The target was a lytic transglycosylase from Erythrobacteraceae.

Target sequence: MPITLSTALAALLLAPSAVPPEDAPAPITDLAQLPITEATAPRCAIAFAIVSQWQQEGDPRGQGWPDMQTGGAREFFVQAMAALMDAQRLDRSALLGVVARESERLQADGDDRIGAMMPACLSIKQAAGL

Starting nanobody, numbered sequentially rather than by an antibody scheme: QVQLVESGGGLVQAGGSLRLSCTASGRTSGITNMAWFRQAPGKEREFLATVAWSSGATYYMDSVKGRFTISRDKGKNTVYLQMDSLKPEDTAVYYCTAIEGIFFGRLYWGQGTQVTVSS

Predicted structure:
């Protein structure tokens, strides 16, 4: 299955529910609430999903990037989302909201933001062995 | 502001090699990656390779993997692209980029350097 926002969301719905610990801070609702070091992998994963969607739709903005259906981008997305859920104690509904909000934000500024992110994100994926 | 100056382009016969250099100056402490792109006449600009500035981790597009090597010298604020086994299809203007931050930073472009590969 190609990684897209639709298929990535379906995979997240298969993840087990998590119950936050009683004495923890309220779960985040937005990646902007996190330090950049904690937000980097989830944002890269979302950027890959957006590029994958462009490639599937034949959108020119997907041209010139690696094929997101190969090379481990789906595995990177799953690992990044699972780590985010675990670290931030998000249930599936909360995670879907965070992903949707960030996806909207990354696409609000047009092509420049995704294109500017991709070289760094690709090097991060490669360094993770994916 | 980050300024990028590419050098090393030129005319080369098919099968030959060239080494491109790109030196960053200005406020370079925020650079997280440097990268190379190219644009052939009438085509969209395409990403080729990147190197993470701190770790040295690299990524290559399949079209150049095995023929091109990206590297950096942090002490000189310089990124290199060693291009081997050049083909006429590699003819393009090659652009260096520096990436500040990852999401809300900036992408800086050099002026480009012409590479022409004759058959």
């Amino acid at each position: 299955m190609p990684i897209t926002l639709s298929t990535a969301l379906a995979a997240l719905l298969l993840a087990p529910s998590a119950v936050p610990p009683e004495d923890a801070p309220a779960p985040i609702t937005d990646l902007a609430q996190l330090p950049i070091t904690e937000a980097t992998a989830p944002r890269c994963a979302i950027a890959f999903a957006i590029v994958s969607q462009w490639q599937q739709e034949g959108d020119p903005r997907g041209q010139g990037w690696p094929d997101m259906q190969t090379g481990g981008a789906r595995e990177f997305f799953v690992q990044a989302m699972a780590a985010l859920m675990d670290a931030q104690r998000l249930d599936r509904s909360a995670l879907l909201g965070v992903v949707a909000r960030e996806s909207e934000r990354l696409q609000a500024d047009g092509d420049d933001r995704i294109g500017a992110m991709m070289p760094a994100c690709l090097s991060i994926k490669q360094a993770a062995g994916l | 502001q980050v300024q990028l100056v590419e050098s090393g382009g030129g005319l080369v016969q098919a099968g030959g090699s060239l080494r491109l250099s790109c030196t960053a100056s200005g406020r370079t402490s925020g650079i997280t990656n440097m990268a190379w792109f190219r644009q052939a006449p009438g085509k969209e600009r395409e990403f080729l390779a990147t190197v993470a500035w701190s770790s040295g981790a690299t990524y290559y597009m399949d079209s150049v993997k095995g023929r091109f090597t990206i590297s950096r010298d942090k002490g000189k604020n310089t990124v290199y692209l060693q291009m081997d086994s050049l083909k006429p299809e590699d003819t393009a203007v090659y652009y260096c980029t520096a990436i500040e931050g990852i999401f809300f930073g900036r992408l800086y472009w050099g002026q480009g350097t012409q590479v022409t590969v004759s058959s």

All structures were predicted, and every statement about binding was inferred from them without measurement.

The first design carried p.Phe103Val in CDR3, the nanobody's third binding loop. The original phenylalanine lay against Thr40, Arg43, Cys44 and Met117 on the target's helices. The design was predicted to bind better and became the baseline, the standard for the next comparison. Val103 kept the contacts with target Arg43 and Met117 and added a backbone hydrogen bond to Arg113, while binder Ile102 now reached target Ile124. The smaller side chain probably let the loop settle more closely against the helices.

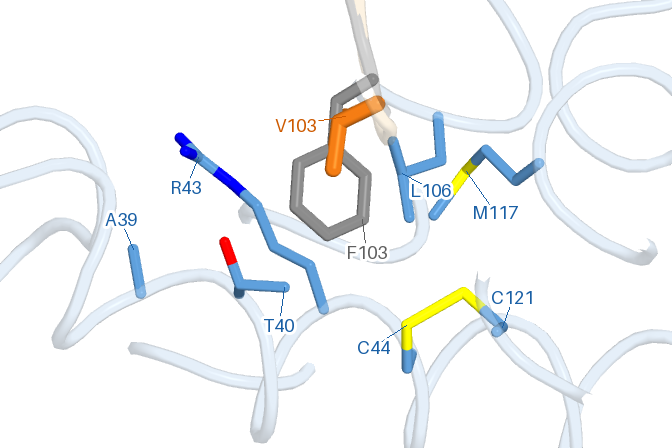
Binder p.Phe103Val, with the old side chain in gray, the new one in orange, and target residues including Thr40, Arg43, Cys44 and Met117 in blue. Dashes in these pictures mark polar contacts in a single prediction; some don't hold up in repeat predictions, and the text doesn't count them.

Next, p.Ile102Ala shortened the neighboring residue, which touched target Thr40, Ala120 and Ile124. By the model, this design was far less likely to bind, and Ile102 was retained. The alanine met only target Ile36, and binder Val103 and Gly105 both lost their backbone hydrogen bonds to target Arg113. A new contact between binder Ala35 and target Pro119 evidently did not compensate. In this version of the loop, isoleucine may have helped hold the adjacent backbone in place.

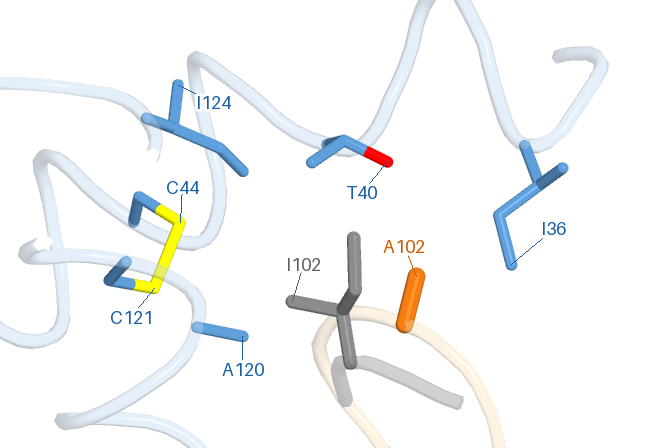
Binder p.Ile102Ala beside target Ile36, Thr40, Ala120 and Ile124.

The substitution p.Phe104Asp put an acidic group in place of a CDR3 ring that rested on target Arg43. It was expected to help and joined Val103 in the baseline. Asp104 only grazed target Arg113, binder Ile102 lost its contact with target Ile124, and binder Gly105 lost its backbone hydrogen bond to Arg113. The contacts therefore did not explain the gain. Charge offered a plausible reason, since target Arg43, Arg105 and Arg113 could attract a nearby carboxylate even without close packing.

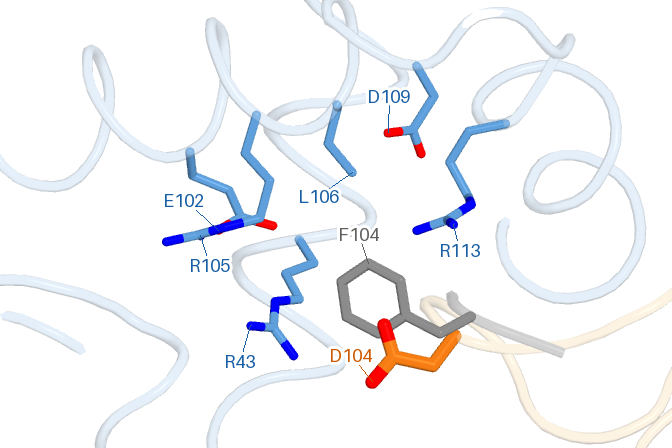
Binder p.Phe104Asp among target Arg43, Glu102, Arg105 and Arg113.

The paired substitutions p.Thr50Phe/p.Ile102Tyr introduced aromatic rings into CDR2 and CDR3. Binder Thr50 had touched target Pro119, and Ile102 had touched target Thr40 and Ala120. The design was far inferior by the score and was set aside. The model could not place it reliably on the target, so no new contacts could be read. One or both rings may have been too bulky for the helical surface, but this design could not separate their effects.

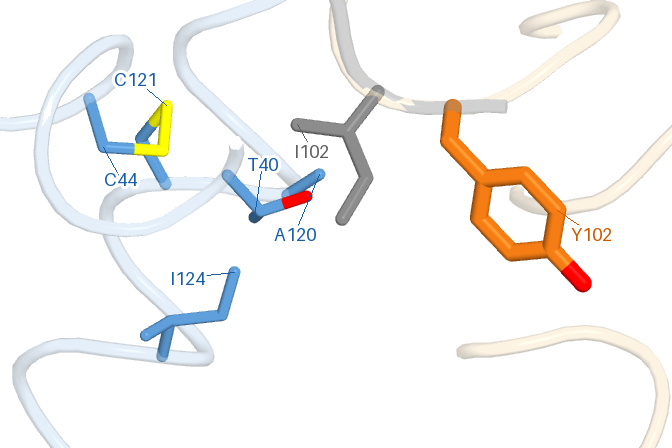
The binder's p.Ile102Tyr substitution near target Thr40, Cys44, Ala120 and Ile124.

With p.Thr50Ser, the binder residue lying against target Pro119 kept its hydroxyl and gave up a methyl group. Predicted binding was much worse, and threonine stayed. Ser50 made only glancing contact with target Pro119 and Ser123. The hydrogen bond from binder Asn33 to target Ser123 disappeared, as did the contact between binder Ile102 and target Ala120. Elsewhere, binder Glu44 met target Gln63, and binder Phe47 and Thr58 formed backbone hydrogen bonds with target Gly64 and Gln126, respectively. These scattered changes suggested that threonine's methyl group helped seat the whole nanobody over Pro119.

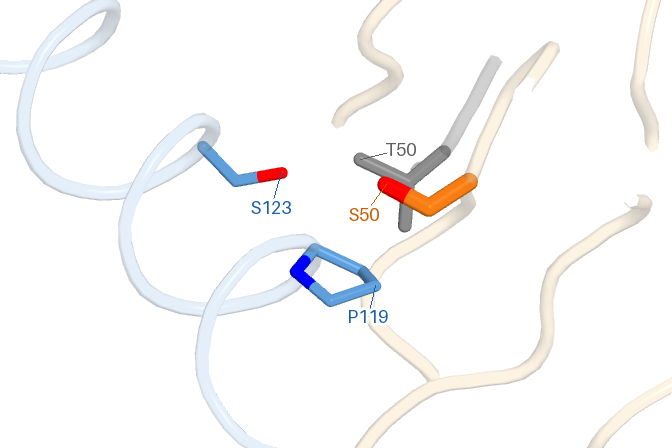
Binder p.Thr50Ser with target Pro119 and Ser123.

Another design, p.Thr50Tyr, replaced the same threonine facing target Pro119 with a hydroxyl-bearing ring. This was expected to hurt greatly and was not kept. No dependable bound arrangement emerged. Since serine had also fared poorly, the likely requirement was a particular size and shape, with enough bulk to meet the proline but not enough to crowd it.

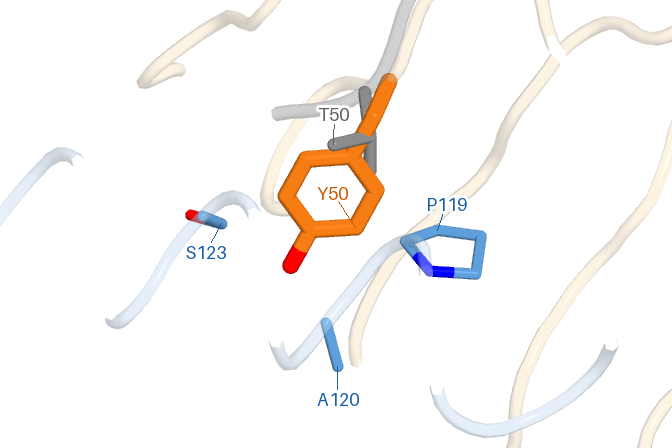
Binder p.Thr50Tyr with target Pro119, Ala120 and Ser123.

In CDR3, p.Leu107Phe enlarged a residue that contacted target Ala116. The design was predicted to bind far worse, leaving the baseline unchanged. Phe107 still touched Ala116 and also reached target Gly115 and Pro119, so lost packing could not account for the result. The rigid ring may have fitted awkwardly against the helix despite covering more of it.

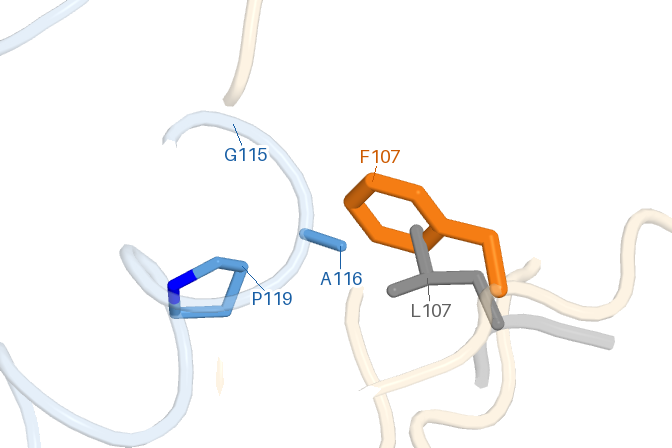
Binder p.Leu107Phe beside target Gly115, Ala116 and Pro119.

The substitution p.Ala52Leu lengthened a CDR2 side chain that only brushed target Ser123. By the score it was inferior, and Ala52 remained. Leu52 pressed against Ser123, and binder Thr58 gained a backbone hydrogen bond to target Gln126, but binder Asn33 lost its hydrogen bond to Ser123. Leucine may have crowded the serine, covering a polar group without offering it a partner.

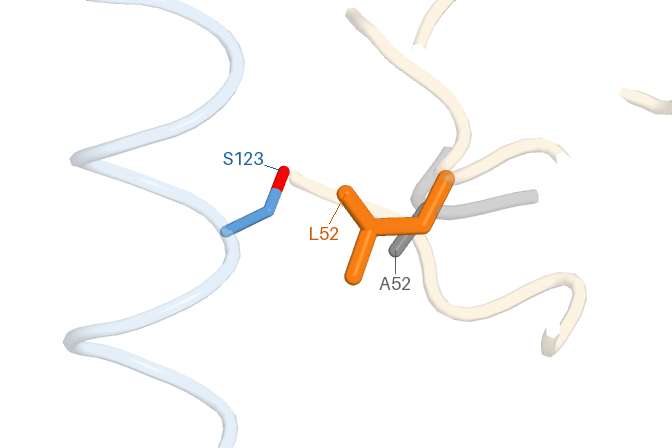
Binder p.Ala52Leu next to target Ser123.

Two CDR2 residues changed in p.Thr50Tyr/p.Tyr59Trp. Thr50 had met target Pro119, while Tyr59 had lain against target Pro66 and Leu122. The model rated the pair much less likely to bind, and neither was carried forward. The nanobody's position on the target was again uncertain. Tyr50 alone had produced a similar result and was probably sufficient here, which left the effect of Trp59 unknown.

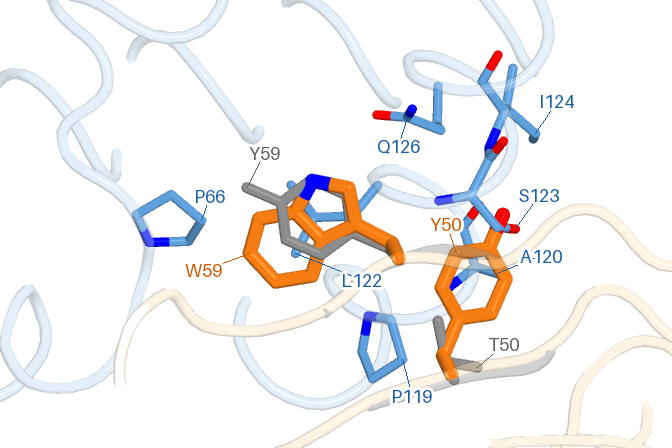
Binder p.Thr50Tyr/p.Tyr59Trp laid onto the earlier design's pose, with target Pro66, Pro119, Leu122 and Gln126.

The design with p.Leu107Asp exchanged the leucine touching target Ala116 for a short, charged residue. It was superior by the score and became the baseline, now carrying Val103, Asp104 and Asp107. The aspartate kept the Ala116 contact and made no new ones, so the contacts gave no explanation. Taken with the phenylalanine result, this suggested that the site suited a compact polar group better than a large hydrophobic one, perhaps because it was partly exposed to water.

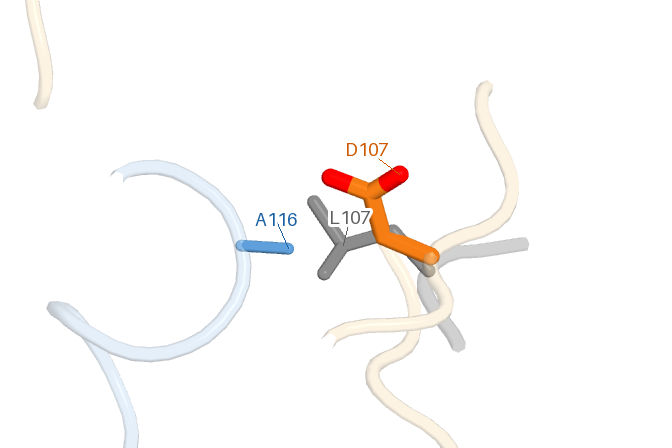
Binder p.Leu107Asp next to target Ala116.

The pair p.Ile99Leu/p.Ile102Ala altered two CDR3 isoleucines, the first touching target Pro119 and the second target Thr40 and Ala120. The design was predicted to bind better, and both substitutions entered the baseline. Leu99 only skimmed target Ala116 and Ala120, Ala102 met target Ile36, and binder Asn33 lost its hydrogen bond to target Ser123. Binder Val103, however, gained contacts with target Thr40, Cys44 and Cys121.

The loop appeared to have repacked, with valine taking over some of the space left by Ile102. Because p.Ile102Ala had fared so poorly before, its effect probably depended on its neighbors. Leu99, Asp104 and Asp107 had all been absent then, and no single substitution could be credited with the difference.

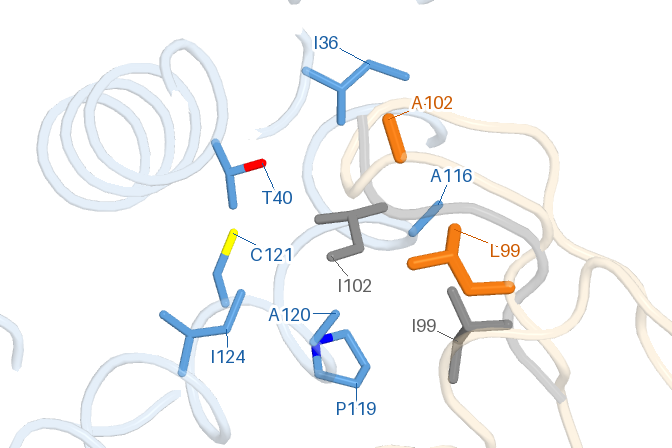
Binder p.Ile99Leu/p.Ile102Ala with target Ile36, Thr40, Ala116, Pro119 and Ala120.

The substitution p.Tyr59Phe removed the hydroxyl from a binder ring that now contacted target Pro66, Leu122 and Gln126. Predicted binding was about the same, and the baseline kept tyrosine. Phe59 touched the same residues, suggesting that the hydroxyl contributed little.

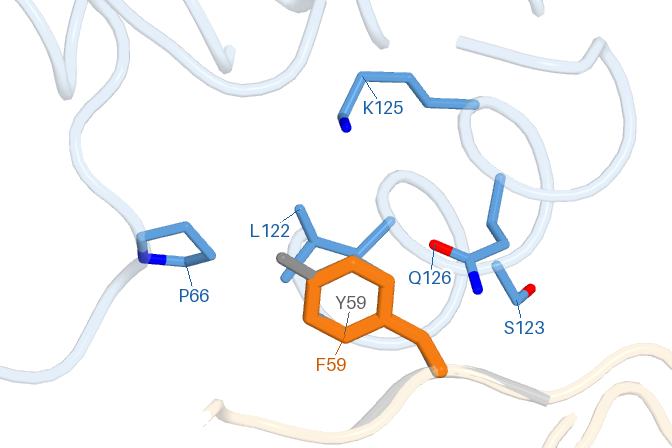
Binder p.Tyr59Phe beside target Pro66, Leu122 and Gln126.

In CDR1, p.Asn33Gln extended by one methylene an amide side chain that touched target Ala120. The design was comparable by the score and was not adopted. Gln33 kept that contact and restored the hydrogen bond to target Ser123. Binder Thr58 gained a backbone hydrogen bond to target Gln126, while binder Tyr59 drew away from target Pro66. The changes may have cancelled, or the new hydrogen bonds may have been worth little more than the bonds to water that they replaced.

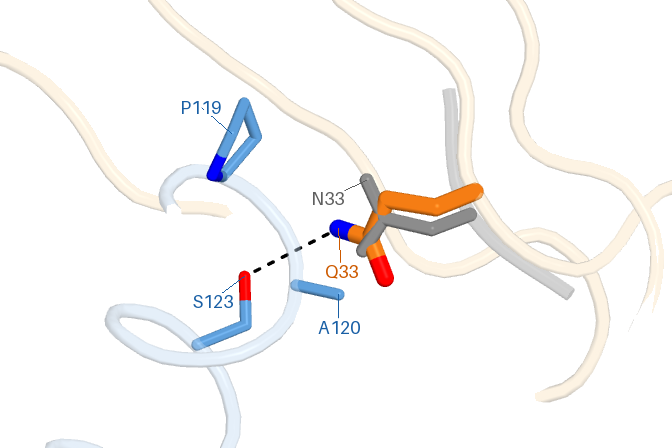
Binder p.Asn33Gln with target Pro119, Ala120 and Ser123.

With p.Tyr59Asp, a small acid replaced the binder ring lying against target Pro66, Leu122 and Gln126. It was expected neither to help nor to hurt appreciably, so the baseline stood. Asp59 retained the contacts with Leu122 and Gln126. Binder Asn33 regained its hydrogen bond to target Ser123, and target Gly64 gained a contact with binder Glu46 and a backbone hydrogen bond with binder Phe47. Meanwhile, binder Asp104 moved away from both target Met117 and the similarly charged Glu102. A small shift of the nanobody may have balanced the loss of the ring.

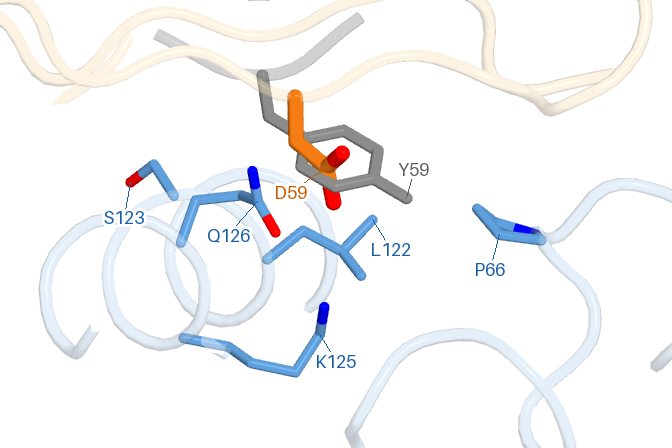
Binder p.Tyr59Asp near target Pro66, Leu122, Lys125 and Gln126.

The substitution p.Tyr59His offered a smaller, polar ring where tyrosine met target Pro66, Leu122 and Gln126. By the model, this design was about as likely to bind as the baseline, and Tyr59 again remained. His59 touched Leu122 and hydrogen-bonded to Gln126. Binder Asn33 recovered its bond to target Ser123, and binder Glu44 and Glu46 reached target Pro60 and Gly64, respectively. Binder Asp104 escaped target Glu102 but lost its packing against Arg43 and its salt bridge to Arg105. Gains on one side of the interface again seemed to offset losses on the other.

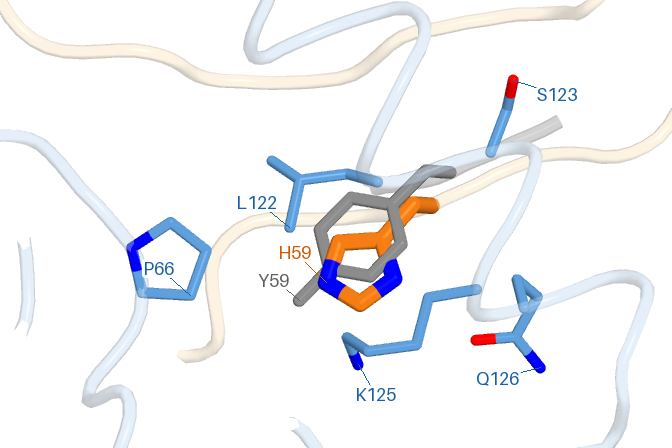
Binder p.Tyr59His with target Pro66, Leu122 and Gln126.

The best design overall carried p.Ile99Leu/p.Ile102Ala/p.Phe103Val/p.Phe104Asp/p.Leu107Asp. It was predicted to bind far better than the starting nanobody, and its interface was modelled with confidence.

Final sequence: QVQLVESGGGLVQAGGSLRLSCTASGRTSGITNMAWFRQAPGKEREFLATVAWSSGATYYMDSVKGRFTISRDKGKNTVYLQMDSLKPEDTAVYYCTALEGAVDGRDYWGQGTQVTVSS

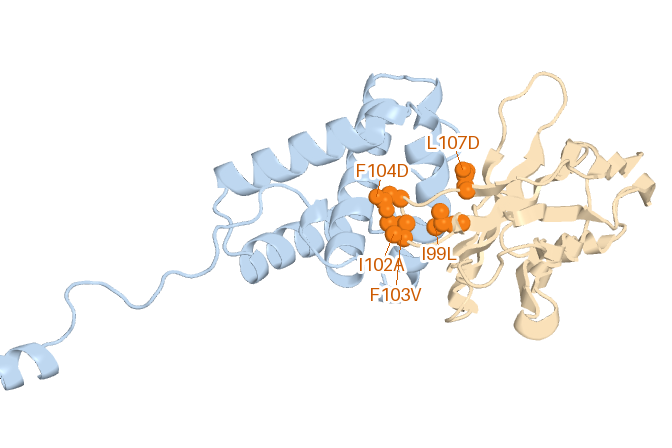
The whole final complex, with the target in pale blue, the binder in pale orange and the side chains that differ from the start as orange spheres.

The predictions favored a binder that covered target Trp65, Pro66, Pro119 and Leu122 with a largely hydrophobic face, supplied here by framework Phe37, Phe47 and Met61 together with Ala35, Thr50 and Tyr59. At binder position 50, the small, branched threonine was strongly preferred to the alternatives tried. Position 59 accepted phenylalanine, aspartate or histidine, and position 33 accepted either amide.

In CDR3, the predictions favored a compact hydrophobic residue at 103 against target Thr40, Cys44 and Cys121. They also favored aspartate at 104, which in the final model formed salt bridges with target Arg43 and Arg105, and aspartate at 107 beside target Ala116. Backbone hydrogen bonds from binder Asp104 and Gly105 to target Arg113 completed this part of the interface. Alanine at binder position 102 was favored only in the loop that also carried Leu99 and both aspartates. The binder substitutions to avoid, by the model, were serine or an aromatic ring at 50, leucine at 52 and phenylalanine at 107.